# A nanobody against an Rrf2 family regulator, one substitution at a time

The starting design is a 115-residue nanobody modelled against an Rrf2 family transcriptional regulator from a Candidatus Aminicenantes bacterium.

The target sequence, possibly one domain of the protein: MKIPARIRYAVRILIELGKKKREPLPLHEIEKTQRVSSKFAKQILQPLERFGLVEGRRGRGGGYCLRLEPDKITLMDIFQAMGESMHLAPCLEAVGLCPRENYCGARDVWESLERILTDYFGRTTIRDLINKEQATGPD

The starting nanobody: QVQLQESGGGLVQAGGSLRLSCAASGSSVSRYATTWYRQAPGKQREWVATMLSFGGTSYASSVEGRFTLSRDNAKNTVYLQMNSLKPEDTAVYYCNLILYGKDYWGQGTQVTVSS

Computed backbone of the complex, before any changes:
């Protein structure tokens, strides 16, 4: 099980935007600090903007900023924005996908774990991650 | 197959109130981020407010304190309560639902605020 790269970079970008408060973070700074191409950075930022998490501004002095305070943005919001569902097993994606659905003991375990993960990511905010970086990262 | 219908627009005097509705069919509105935009004649579409599926809300500075988002899951509808309306709030208002990279738009509802 791996968190997709698009999610990992979206989280990193949102952390950096949250640190900037209301000042836009230029695209070239995002490219530089995250070591990503302009194309990849836009593939992250476009869904975030469409979802309403960030605002893009054109021109010189432009860039991206958050539309919400960091404590209002959860990790689940990022999954939803980036087009990534959080199903741990294919059988959890819909009712009736698996012939064992009504008697599979393993399905119950996967569903319970998925609920725990969804609850955790639904309570974990960008503010929490900013605080963790300020407590442990390079000064 | 998600379909949206905005309603609740109309003519109102400055200082008045309106409540816009964005009713969804084909899927539960609670699964989506909901964003309201508005567009006055000859102007670009302007972001007004966003409600995330987990309840986070944000408002444009021009409407903060006057507009409030809410959701009624039983009616499958998101509301935009607009108080203390001003002539500059005159526009066509659109709701937009987004989940997992897919978005849906209504056809818009006209709000006209007279002085």

Every structure here is a prediction, and every outcome is inferred from those structures rather than measured. Residues are numbered sequentially along each chain, without an antibody numbering scheme.

All three binding loops meet the target. In CDR1, A33 rests on target F51. In CDR2, L52 nestles among target F51, L53, L68 and D77, while S53 hydrogen-bonds to target Q80, F54 leans on target M76 and G122, and S58 lies against target R67 and L68. Framework residue W47 also touches target R67. In CDR3, I98 covers target R50 and F51, L99 and Y100 lie around target Q80, and D103 forms a salt bridge with target R50.

A script picks the substitutions. Each candidate is built from, and compared with, the best design so far, called the parent.

## Around the three loops

Q: What does S58E do in CDR2?

A: The predicted effect is strongly negative. The parent's serine sits against target R67 and L68 and hydrogen-bonds to the R67 backbone. With glutamate, the nanobody cannot be placed reliably. An acid near an arginine looks attractive, but the longer side chain may not fit so close to the target's backbone.

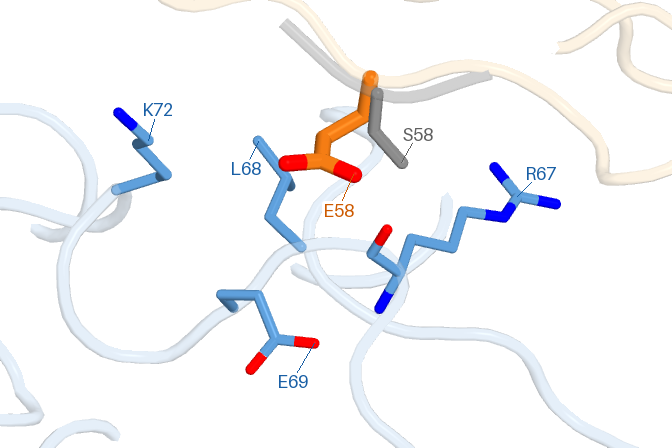
S58E laid onto the parent's pose, with the old side chain in gray, the new one in orange, and target R67, L68, E69 and K72 in blue. Each close-up shows one of several predicted models, with close polar atoms joined by dashes; the text counts only contacts that most of the models share.

Q: How does T34I fare in CDR1?

A: Its predicted effect is positive, and this candidate becomes the parent. Neither residue touches the target consistently, but the pose shifts. Binder R31 gains a hydrogen bond to target T118 and a salt bridge with D119, while approaching the like-charged target R115. Binder S53 loses target Q80, and binder F54 leaves target M76 and G122. The benefit appears to be indirect.

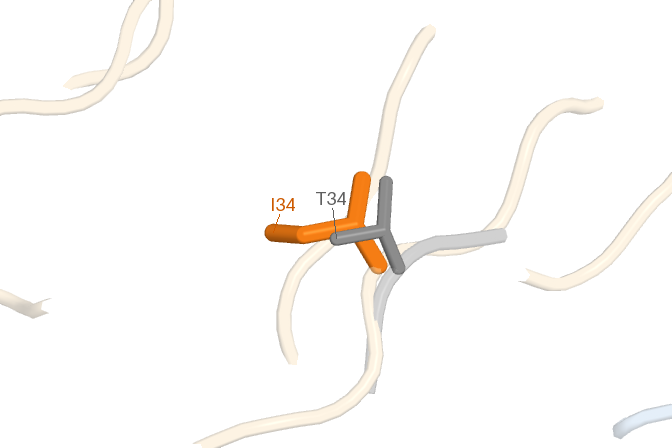
T34I, with the old binder laid onto the new pose and no target residue close enough to draw.

Q: What about Y100I in CDR3?

A: The effect is predicted to be negative. In this parent, the tyrosine only grazes target E84, S85, M86 and E114. Isoleucine brushes just M86, and binder R31 loses its hydrogen bond to target T118. Such light contacts leave the cause uncertain.

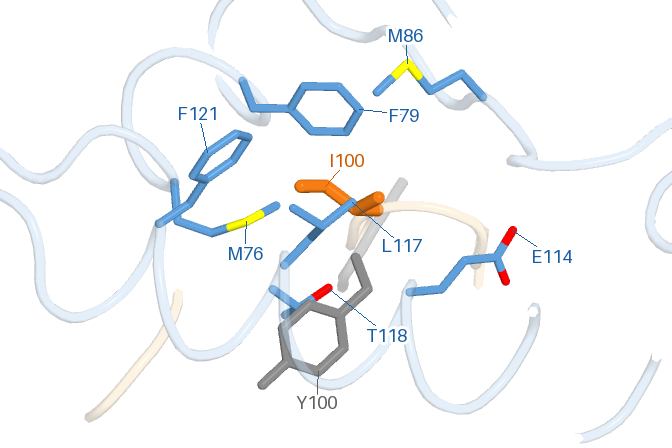
Y100I near target M86, E114 and T118, with the old binder laid onto the new pose.

Q: What happens with S58G?

A: The predicted effect is negative. Serine now hydrogen-bonds to the backbone of target G52, whereas glycine loses that bond and only skims target R67 and L68. The pose shifts: binder R31 trades target T118 and D119 for a backbone hydrogen bond to target Q80, and binder F54 returns to target M76 and G122. The serine hydroxyl may help seat CDR2.

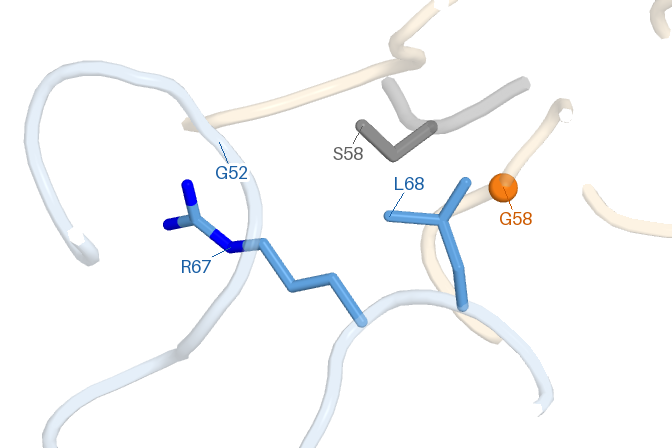
S58G beside target G52, R67 and L68.

Q: What does R31N do in CDR1?

A: It is neutral in the prediction, so the parent stays. Asparagine gives up arginine's bonds to target T118 and D119, but also removes a positive charge from beside target R115. Binder F54 regains target G122. These gains and losses may cancel.

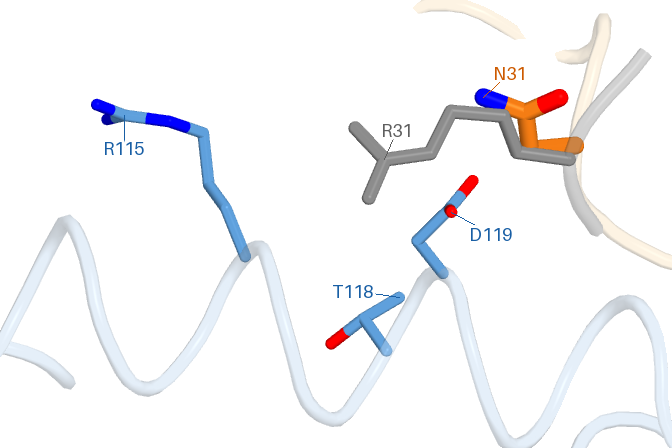
R31N with target R115, T118 and D119.

## CDR2 and the patch around target F51

Q: How does L52I fare?

A: The predicted effect is large and negative. Leucine fits among target F51, L53, L68, I73 and D77, a mostly hydrophobic patch, while the isoleucine candidate has no dependable placement. The two residues are the same size, but isoleucine branches closer to the backbone, which suggests that shape matters here.

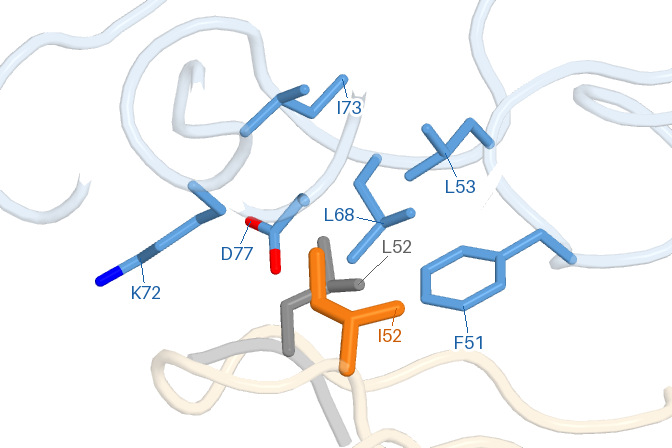
L52I among target F51, L53, L68, I73 and D77.

Q: What comes of F54G?

A: The effect is predicted to be positive, and the parent now carries T34I+F54G. Phenylalanine lies against target T74 and T125, while glycine makes no lasting contact. Lost contacts alone do not explain a gain. Perhaps removing the ring, or freeing the backbone, lets CDR2 settle more comfortably.

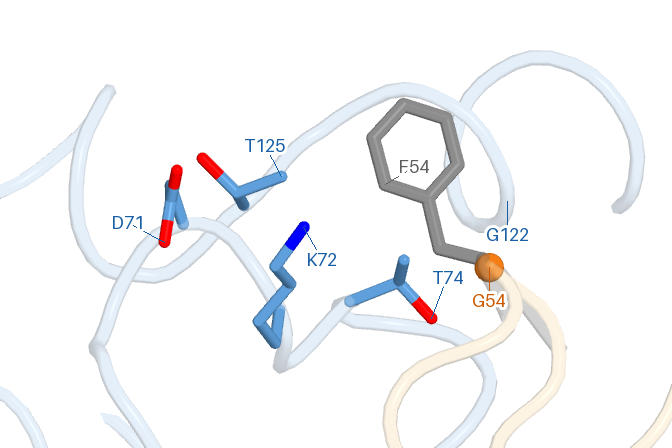
F54G near target T74, G122 and T125.

Q: What does D103E do in CDR3?

A: The predicted effect is neutral, and D103 stays. In this parent, the aspartate no longer holds on to the target. Glutamate, one carbon longer, forms a salt bridge with target R50, but that pairing brings no clear advantage.

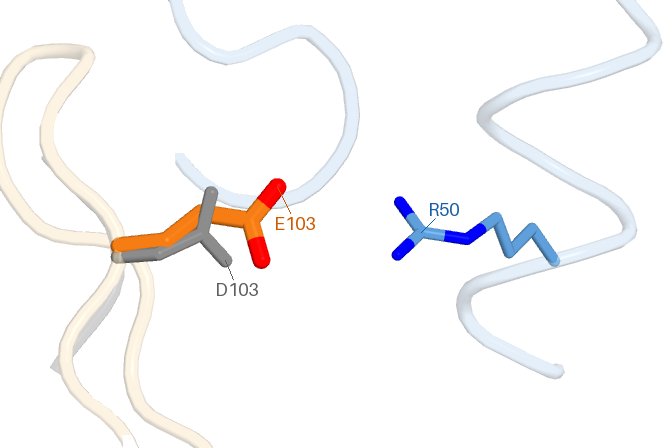
D103E with target R50.

Q: How about A33G in CDR1?

A: This candidate comes out level with the parent and is not kept. Glycine loses alanine's contact with target F51 but preserves the backbone hydrogen bond to target Q80. Elsewhere, binder L52, S53 and Y100 lose target I73, T74 and M86, respectively. The alanine methyl group seems dispensable.

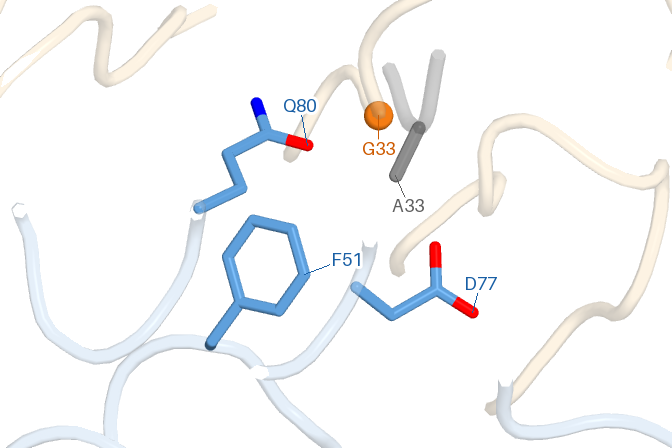
A33G beside target F51, D77 and Q80.

Q: What happens with L52Y?

A: The predicted effect is neutral, so leucine remains. Tyrosine keeps the contacts with target F51, L53, L68 and D77 and adds hydrogen bonds to the backbone of target F51, G52 and L53. It loses target I73, and binder S58 slips off target L68. The ring appears to be an adequate substitute for leucine's hydrophobic surface.

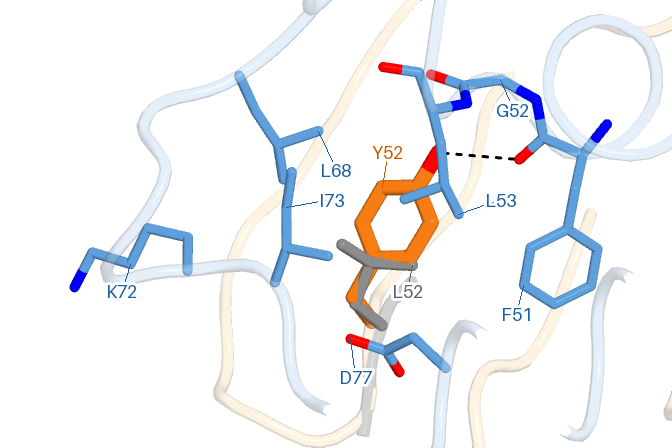
L52Y among target F51, G52, L53, L68 and D77.

Q: What does A33K do?

A: A strongly negative effect is predicted. Alanine sits against target F51 with its backbone bonded to target Q80, but with lysine no trustworthy pose emerges. Since glycine is tolerated, the likely trouble is lysine's length, its charge, or both.

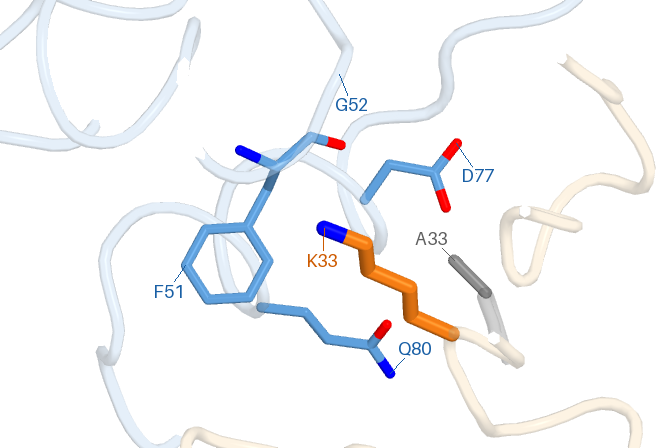
A33K beside target F51, G52, D77 and Q80.

## The tip of CDR3

Q: How does Y100T fare?

A: The predicted effect is neutral, and tyrosine is retained. In this parent it lies against target M86, H87 and T118, whereas threonine touches target S85. Binder G101 gains a backbone-to-backbone hydrogen bond with target G83, and binder D103 pairs with target R50. Meanwhile, binder Y32 loses target M76, and binder S53 loses target T74. The new CDR3 contacts may offset these losses.

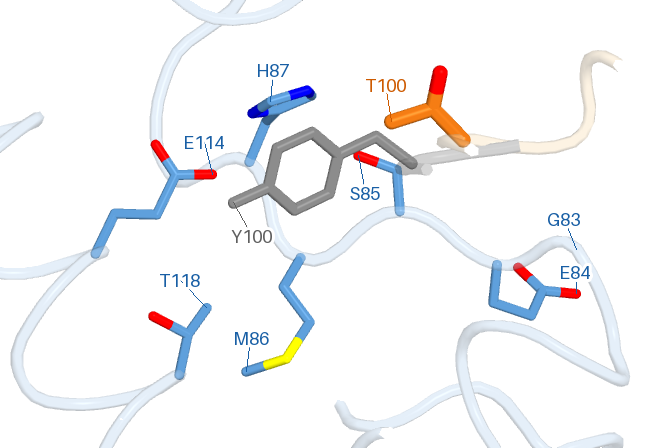
Y100T near target G83, S85, M86, H87 and T118.

## CDR2 between target R67 and D77

Q: What comes of S58N?

A: The predicted effect is strongly negative. Like serine, asparagine hydrogen-bonds to the backbone of target G52 and rests on target R67 and L68. The difference appears at binder L52, which loses target F51 and I73. The larger side chain may keep its own contacts at the cost of nudging leucine out of place.

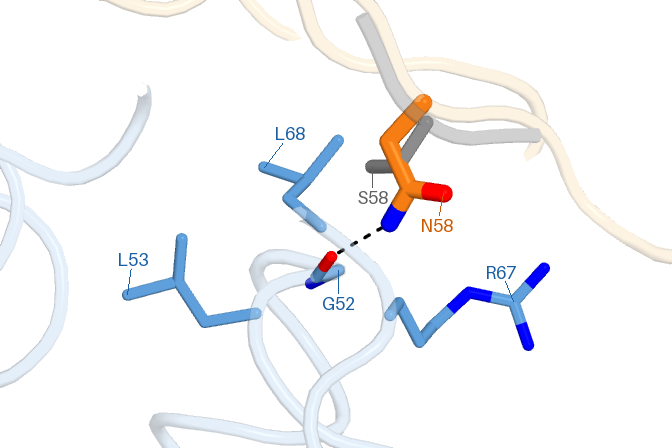
S58N beside target G52, L53, R67 and L68.

Q: What about S53V?

A: Essentially no change is predicted, and serine stays. Valine cannot make serine's side-chain hydrogen bonds to target T74 and D77, but it keeps the backbone bond to D77 and fits against target M76, D77 and G122. Binder Y100 gains target S85, while binder L52 and S58 lose target I73 and R67, respectively. Packing seems able to replace polar contacts here.

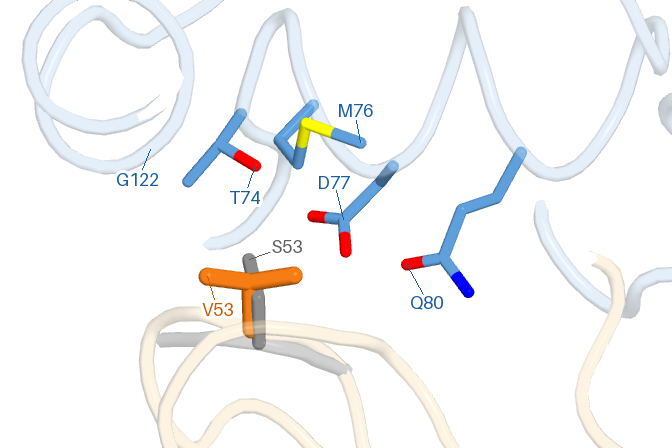
S53V with target T74, M76, D77 and G122.

Q: What does L52N do?

A: Its effect is predicted to be strongly negative. Asparagine hydrogen-bonds to target D77 and the backbone of target K72, but abandons leucine's contacts with target F51, L53, L68 and I73. Binder W47 picks up target F51, and binder S53 picks up target M76. These gains apparently cannot replace a snug fit in the hydrophobic patch.

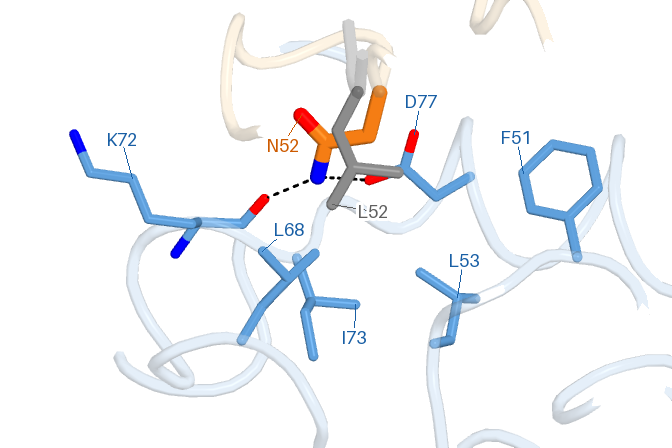
L52N among target F51, L53, L68, K72 and D77.

Q: How does L52K fare?

A: The predicted effect is large and negative. Where leucine sits between target F51, L53, L68 and I73, the lysine candidate finds no convincing placement. Although target D77 offers an opposite charge nearby, burying a charged group among nonpolar residues is probably too costly.

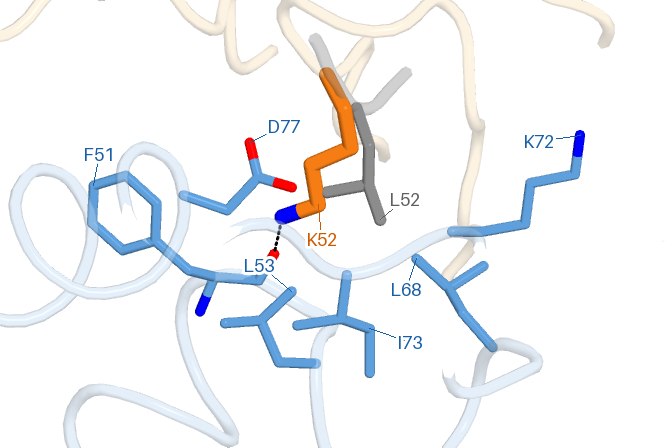
L52K among target F51, L53, L68, I73 and D77.

Q: What does S58G do now that the parent carries F54G?

A: As before, the predicted effect is negative. Glycine loses the hydrogen bond to target G52 and the contact with target R67, keeping only a faint touch on L68. Binder S53 also loses target T74. CDR3 gives up target M86 and gains target S85, G83 and R50, which seemingly does not compensate.

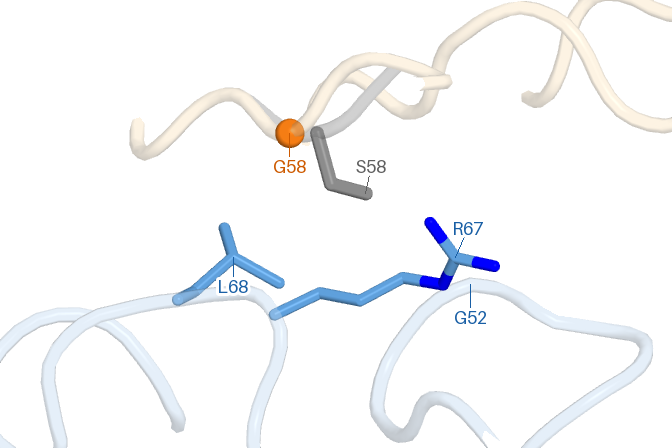
S58G with target G52, R67 and L68.

## The end of CDR1

Q: What happens with I34T, which restores the starting residue?

A: The predicted effect is neutral, and the parent keeps isoleucine. Neither side chain has a persistent contact with the target. Isoleucine's earlier advantage is not evident once F54G is present, so it may depend on context. The contacts do not show why.

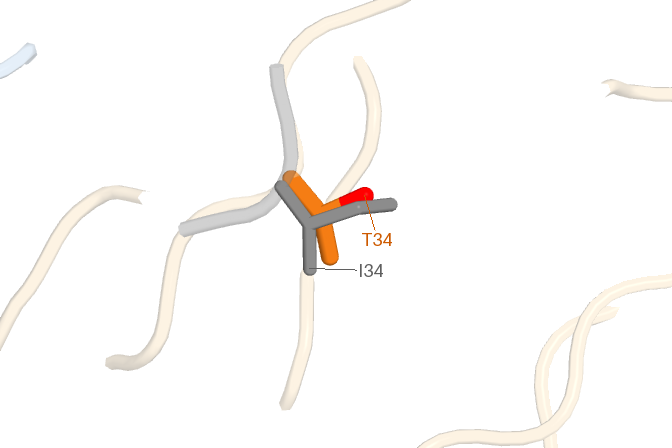
I34T, with no target residue near enough to draw.

## The whole interface

The best design is T34I+F54G. Relative to the start, the predicted effect is strongly positive, although confidence in the modelled interface is only moderate.

Its sequence: QVQLQESGGGLVQAGGSLRLSCAASGSSVSRYAITWYRQAPGKQREWVATMLSGGGTSYASSVEGRFTLSRDNAKNTVYLQMNSLKPEDTAVYYCNLILYGKDYWGQGTQVTVSS

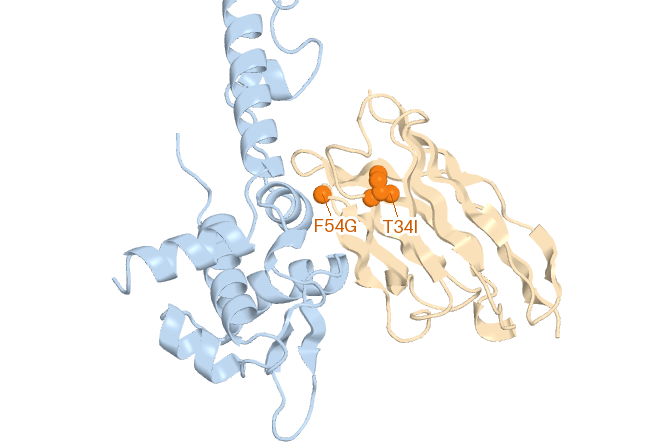
The final complex, with the target in pale blue, the binder in pale orange, and the T34I+F54G positions as orange spheres.

Neither retained substitution makes a steady contact with the target. The predictions favor glycine over phenylalanine at binder position 54, and with that glycine present, either isoleucine or threonine serves at 34.

CDR2 appears to carry much of the interface, flanked by framework residues Y37 and W47. At binder position 52, the predictions favor leucine or tyrosine against the hydrophobic patch of target F51, L53 and L68. At position 58 they favor serine, which is small yet able to hydrogen-bond to the backbone of target G52. Binder position 33 does best with a small residue, alanine or glycine, whose backbone bonds to target Q80.

Other binder positions allow more choice: arginine or asparagine at 31, serine or valine at 53, tyrosine or threonine at 100, and either acid at 103. Isoleucine at 100 is disfavored in the one parent where it is tried.

The predictions argue against isoleucine, asparagine or lysine at binder position 52, lysine at 33, and glycine, asparagine or glutamate at 58. An extra hydrogen bond or salt bridge is not enough by itself to improve predicted binding. What the predictions favor most consistently is a close, undisturbed fit around target F51 and L68.